# Fitting a nanobody to a bacterial Hpt domain

How does a binder cover the nonpolar patches of a helical surface while also satisfying the charged and polar groups between them? That was the problem posed by this site on an Hpt domain-containing protein from Bradyrhizobium. All structures and binding effects described here were computed, and none was measured.

Target sequence: MKDVETFDKDVLRQLISELGPEDTAEVLRAFLDDTNRKIAVLDTACPDPVLVRQEAHSIKSSAGTFGFLTLSMLASEVEQYALCMSPEQLKKATLSLRKIIEETVDFARSVLLAANMEIE

Starting nanobody: QVQLQESGGGVVGPGGSLRLACAFSGRGSRNLDMAWFRQTPGEERDFVAAILSRLDVTSYGDFVEGRFTITRDNAKNTVNLQMNFLKPEDTADYYCAATWYVKDRNDYDYWGQGTQVTVSS

Predicted structure:
């Protein structure tokens, strides 16, 4: 794997400096809940490529706000290619997103929120 | 270090076939998204085909559909471009490209030196 970290501390630190740790934690919790809902909606036998593209775009942007690079980058690839994917490829893509979302949610809750948004 | 080396270029008649290969190496390179581009002198680089490692998706430029096939051989660490029914307008330098994540269809981090394909009547 490339040496790019899954989490960009500088991005999150900047957000904390703008909002403060309590407001950032609140927005982060909302992001985690919303992202779980989106992937659950997409995790069907026949995902709609237009809906997948729309939700991937949303996840790309919001994950990027918190510095979740792996999630943001995978969502970006899904957004770029959703309309030309077969149903099988779309299902694989949503499973890949789900896996990375679960890893991101676990990291955010067990590390970031548990440490009261103190990073470093 | 990611390294890319193209091969398989040459001269062929119209309607002929060529198979280009891009050998890739470097730590984690099997996770790279890979693509082929082409360029004629004085023109902008054209997207030919891509193969995404994590999503297992292939994509082709509009001019290509049906004639070219991109494949990945992880045993040989190569990405191949099978080109069939070649036309004189396919004459160009063909470049292998790679990136860890595709953010934009034309924005790749690593590039090979190119291999020339000439389709002459």
């Amino acid at each position: 794997m490339k040496d790019v970290e899954t989490f960009d501390k500088d991005v999150l630190r900047q957000l904390i400096s703008e909002l403060g740790p309590e407001d950032t934690a609140e927005v982060l919790r909302a992001f985690l809940d919303d992202t779980n809902r989106k992937i659950a909606v997409l995790d069907t036998a026949c995902p709609d490529p237009v809906l997948v593209r729309q939700e991937a775009h949303s996840i790309k942007s919001s994950a990027g706000t918190f510095g979740f690079l792996t999630l943001s980058m995978l969502a970006s690839e899904v957004e770029q290619y959703a309309l030309c994917m077969s149903p099988e490829q779309l299902k694989k893509a949503t499973l890949s997103l789900r896996k990375i979302i679960e890893e991101t949610v676990d990291f955010a809750r067990s590390v970031l929120l548990a440490a009261n948004m103190e990073i470093e | 270090q990611v390294q890319l080396q193209e091969s398989g270029g040459g001269v062929v008649g119209p309607g002929g076939s060529l198979r280009l290969a891009c050998a890739f190496s470097g730590r984690g390179s099997r996770n790279l998204d890979m693509a082929w581009f082409r360029q004629t002198p004085g023109e902008e680089r054209d997207f030919v085909a891509a193969i995404l490692s994590r999503l297992d998706v292939t994509s082709y430029g509009d001019f290509v559909e049906g004639r070219f096939t991109i494949t990945r051989d992880n045993a040989k660490n190569t990405v191949n471009l099978q080109m069939n029914f070649l036309k004189p307008e396919d004459t160009a330098d063909y470049y292998c490209a790679a990136t860890w994540y595709v953010k934009d269809r034309n924005d790749y981090d690593y590039w090979g030196q190119g291999t020339q394909v000439t389709v002459s009547s």

Numbering runs sequentially along each chain, without an antibody numbering scheme. Substitutions were always in the nanobody, and each candidate was built from and compared with the current lead, initially the starting design.

## The edge near the target's N-terminus

R30S/W100L was predicted to leave the stability of the complex about unchanged. CDR1 position 30 had no persistent target contact as either residue. In CDR3, W100 had rested against target M1, whereas leucine lay against target V4, perhaps trading one peripheral nonpolar contact for another. Binder D56 also lost its backbone hydrogen bond to target Q89. The starting design stayed.

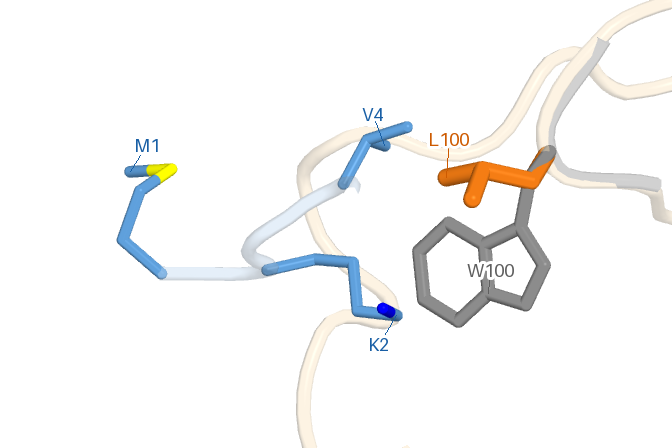
W100L near target M1, K2 and V4, with the old side chain in gray, the new one in orange and target residues in blue. Throughout, dashed lines are the polar contacts of just the one model drawn; some don't hold up in repeat predictions, and the text doesn't count them.

## CDR2 against the helices

L55V/D56N was predicted to destabilize the complex. L55 had nestled among target L74, E77, V78 and A93, while D56 formed a salt bridge with target K92. Valine has less reach and asparagine has no charge, so either could have been responsible. No reliable pose emerged to show new contacts, and the pair was dropped.

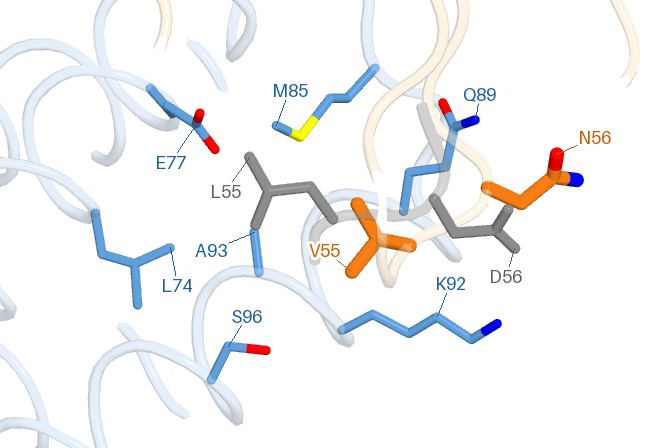
L55V/D56N laid onto the earlier pose, near target L74, E77, Q89, K92 and A93.

L55P/D104R also lowered the predicted stability and was discarded. Proline would shorten the side chain facing target L74 and V78 and constrain the loop. In CDR3, D104 had only grazed target Q80, but arginine reversed its charge. With no dependable pose, these remained possible causes only.

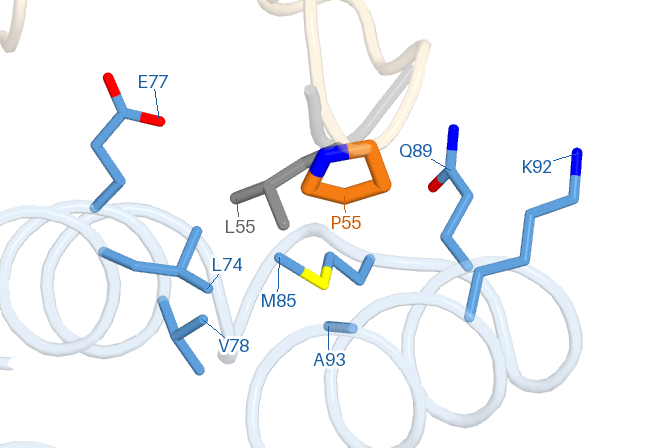
L55P laid onto the earlier pose, near target L74, E77, V78 and A93.

## The surface around target E77

For G28W/V102K, the prediction was a destabilized complex, so neither was kept. G28 in CDR1 had no lasting target contact, but V102 lay against target E77 and hydrogen-bonded to it through the backbone. Lysine beside glutamate sounds attractive, yet a long charged chain may fit poorly where a compact valine sat. The candidate could not be placed with confidence.

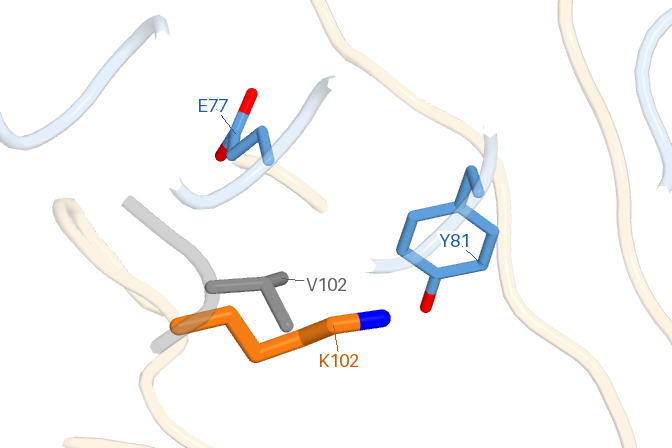
V102K laid onto the earlier pose, beside target E77 and Y81.

Y101H/V102R was likewise predicted to destabilize the complex and was set aside. Y101 had covered target M73 and E77, and histidine offered a smaller, more polar ring. Arginine again put a long cation in place of V102. The pose was uncertain, but nearness to E77 was apparently not enough to make this pair useful.

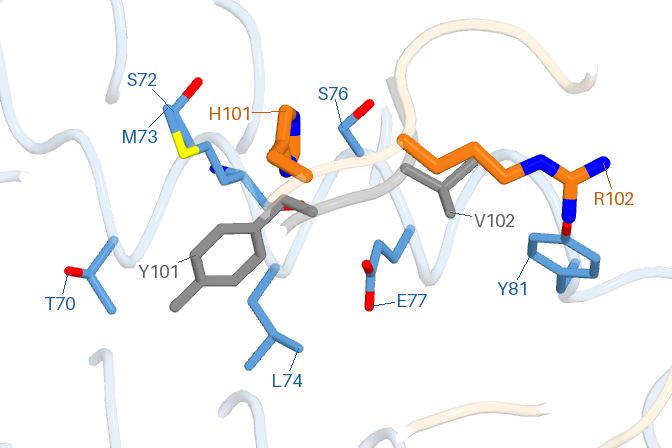
Y101H/V102R laid onto the earlier pose, near target M73, L74, E77 and Y81.

G28M/D33Y gave a complex computed to be less stable, and the current lead stood. Position 28 had been off the interface, while CDR1 residue D33 sat near the like charge of target E77. Tyrosine removed that apparent repulsion but added considerable bulk, which may have crowded the site. No trustworthy pose was available to check.

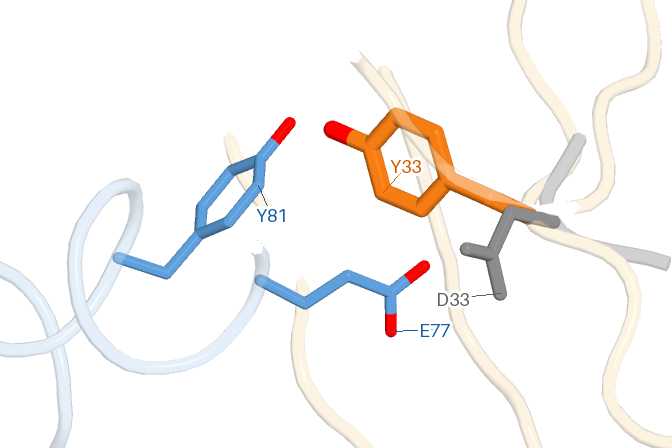
D33Y laid onto the earlier pose, near target E77 and Y81.

## CDR3 and the rim around target Y81

D104N/D109N was predicted to destabilize the complex, yielded no convincing pose and was dropped. D104 had merely brushed target Q80, and D109 had no regular contact, so the interface did not explain the loss. The aspartates may have helped to shape CDR3.

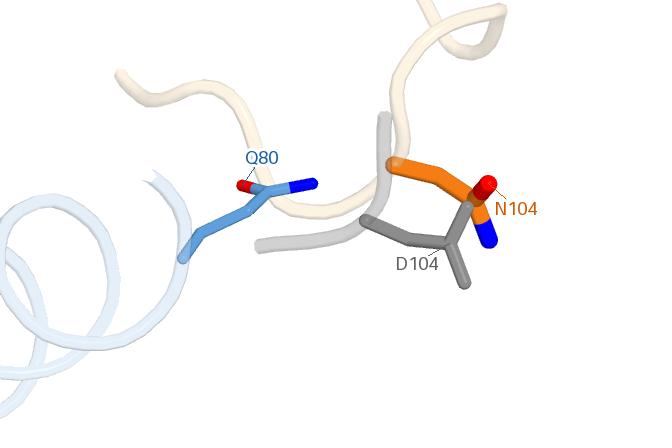
D104N beside target Q80.

With V57L/Y101F, predicted stability hardly moved. Leucine in CDR2 kept the valine's contacts with target Y81 and M85 and added Q89. Phenylalanine retained target M73 and E77 and reached V4 and L74, suggesting that the tyrosine hydroxyl was dispensable. Binder R54 gained a backbone hydrogen bond to target S96 but lost its salt bridge to E77, while the D56 bond to target Q89 and the S59 contact with target Y81 disappeared. Gains and losses may have cancelled, and the current lead remained.

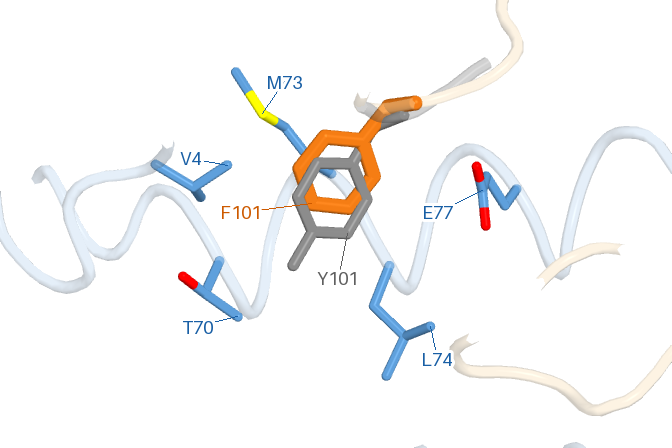
Y101F among target V4, T70, M73, L74 and E77.

V57L/Y108F was predicted to destabilize the complex, leaving its pose unresolved, and was not kept. V57 had lain against target Y81 and M85, and Y108 in CDR3 had only skimmed Y81. Since V57L had just appeared in a neutral pair, suspicion fell on the lost hydroxyl at 108, although neither substitution was tested alone.

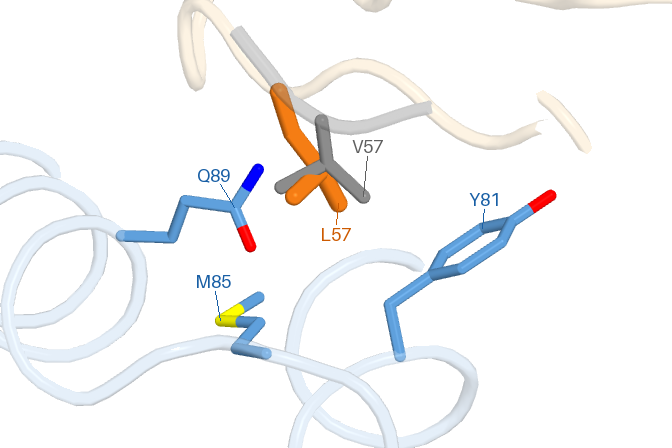
V57L near target Y81, M85 and Q89.

Y101W/R105M was predicted to stabilize the complex greatly and became the current lead. Tryptophan lay on target M73 and L74, where tyrosine had covered M73 and E77, giving a broad ring a more nonpolar bed. R105 had made only glancing contact with target Q80 and Y81, whereas methionine packed against both and formed a backbone hydrogen bond to Q80.

Binder F47 and A50 also closed on target Y81, and L55 gained a backbone hydrogen bond to target S96, while V57 left Y81 and D56 lost its bond to Q89. Better nonpolar coverage plausibly drove the gain, but the credit could not be divided.

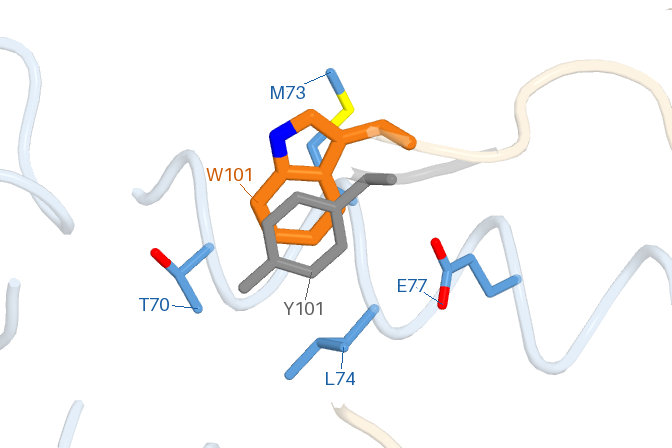
Y101W near target T70, M73, L74 and E77.

## CDR2 along target Q89 to S96

D56P/D104Q was predicted to destabilize the complex severely and was rejected. In the current lead, D56 held target K92 through both a salt bridge and a backbone hydrogen bond. Proline, like asparagine earlier, removed the charge, and it also restricted the backbone. D104 still scarcely met target Q80, but its replacement could have contributed. No credible pose was found.

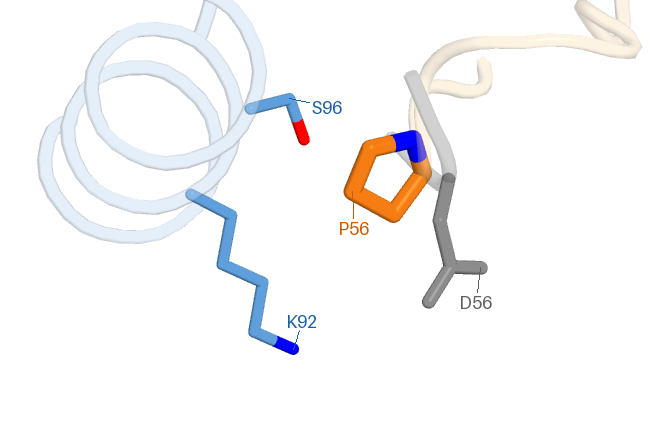
D56P near target K92 and S96.

A large predicted destabilization also followed V57W/W101H, so the current lead stayed. V57 now sat among target M85, Q89, K92 and A93, where tryptophan may have been too bulky. Histidine at 101 would surrender much of the nonpolar cover over target M73 and L74. Both explanations were inferences, as the pose was unreliable.

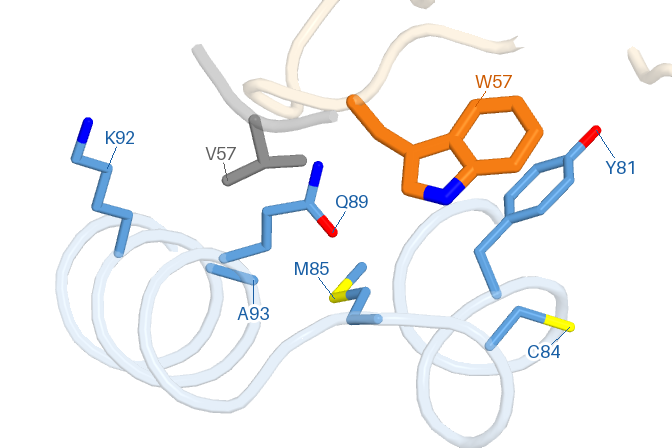
V57W near target Y81, C84, M85, Q89, K92 and A93.

L55Y/Y108F sharply destabilized the modelled complex, gave no firm pose and was discarded. The space by target L74, E77 and V78 may have suited leucine's shape better than a rigid ring or the shorter residues tried earlier. Y108 by now hydrogen-bonded to target Y81, a bond that phenylalanine's side chain cannot make.

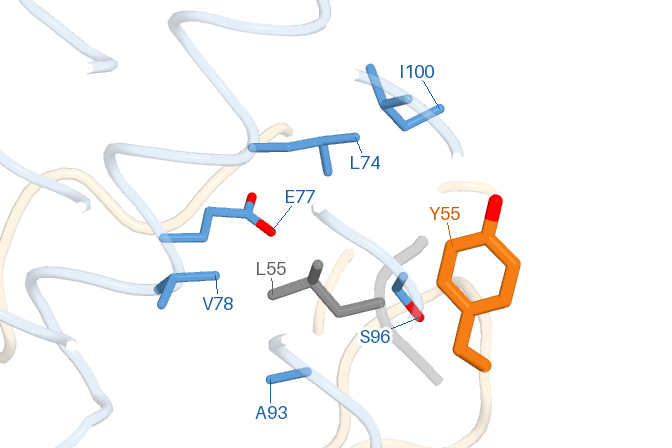
L55Y laid onto the earlier pose, near target L74, E77, V78, A93 and S96.

V57A/T58N was predicted to stabilize the complex and took over as the current lead. Alanine touched only target A93, giving up M85, Q89 and K92, while asparagine preserved the threonine's backbone hydrogen bond to target Q89. The contacts alone did not explain the gain. A smaller side chain at 57 may have let the loop settle more comfortably, or N58 may have favored its conformation.

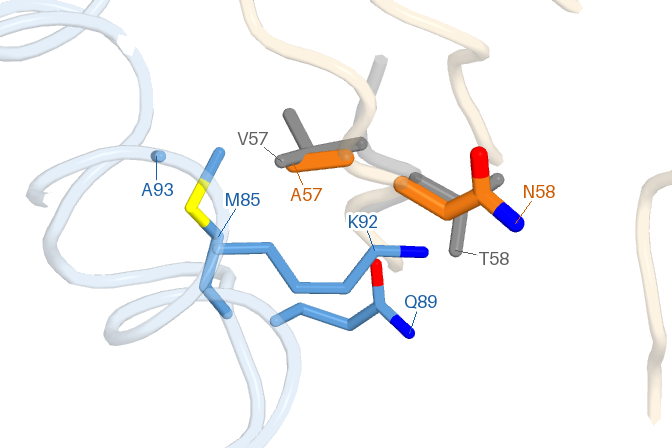
V57A/T58N near target M85, Q89, K92 and A93.

## CDR1 and the loops beside it

G28T/R30S was also predicted to stabilize the complex, and both were carried forward. Neither position made a sustained target contact before or after. Elsewhere, binder R54 switched its salt bridge from target E77 to D3, and W101 added contacts with target V4 and T70. The effect was presumably indirect, perhaps through CDR1's shape. R30S had earlier been part of a neutral pair, but the different background prevented crediting G28T alone.

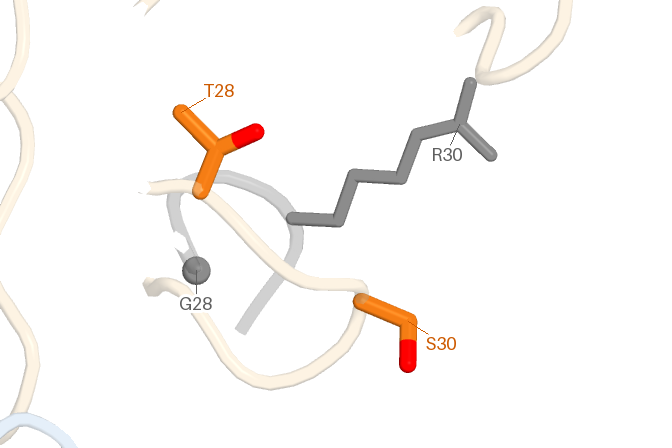
G28T/R30S, with no target residue close enough to be drawn.

R54T/V102W was predicted to destabilize the complex markedly and was dropped without a well-defined pose. Threonine could not reproduce R54's salt bridge to target D3 and had less reach toward L74. V102 had fitted against target E77 and Y81, with backbone hydrogen bonds to E77 and Q80. Tryptophan, like the other large residues tried there, may have disturbed that close approach.

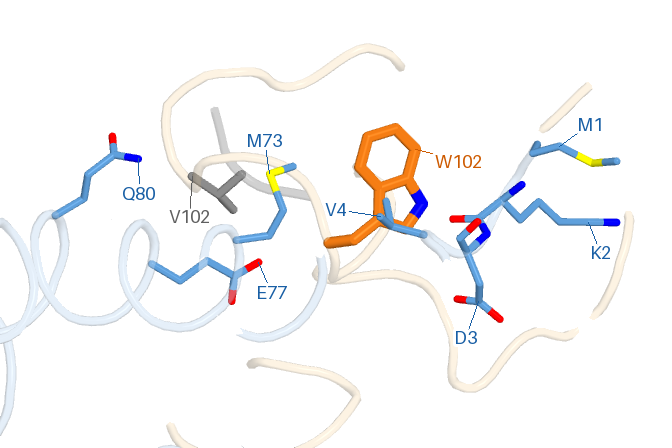
V102W laid onto the earlier pose, near target D3, V4, M73, E77 and Q80.

## What this surface asks of a binder

The best design carried G28T/R30S/V57A/T58N/Y101W/R105M. Its complex was predicted to be far more stable than the starting one, with a confidently modelled interface.

Final nanobody: QVQLQESGGGVVGPGGSLRLACAFSGRTSSNLDMAWFRQTPGEERDFVAAILSRLDANSYGDFVEGRFTITRDNAKNTVNLQMNFLKPEDTADYYCAATWWVKDMNDYDYWGQGTQVTVSS

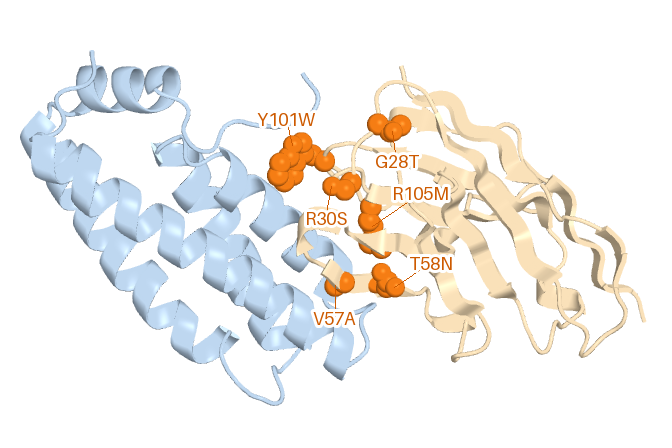
The whole final complex, with the target in pale blue, the binder in pale orange and side chains that differ from the start as orange spheres.

The predictions favored a large aromatic at binder position 101 over target V4, T70, M73 and L74, and leucine at 55 against target L74, V78 and A93. Target Y81 was best surrounded by nonpolar side chains, including binder F47, A50, L52 and M105, with Y108 supplying a hydrogen bond. Compact residues suited 57 and 102, the latter in a stretch of CDR3 that made backbone hydrogen bonds to target E77 and Q80. The favored charge pairs were binder R54 with target D3 and binder D56 with target K92.

The predictions argued against bulky or positive residues at 102, histidine at 101, tryptophan at 57, phenylalanine at 108, and replacing L55, D56 or D104. Even relieving the like-charge pairing of binder D33 with target E77 brought no predicted benefit in the one form tried. Because substitutions always came in pairs, these preferences are best treated as patterns across candidates, with each residue's own share uncertain.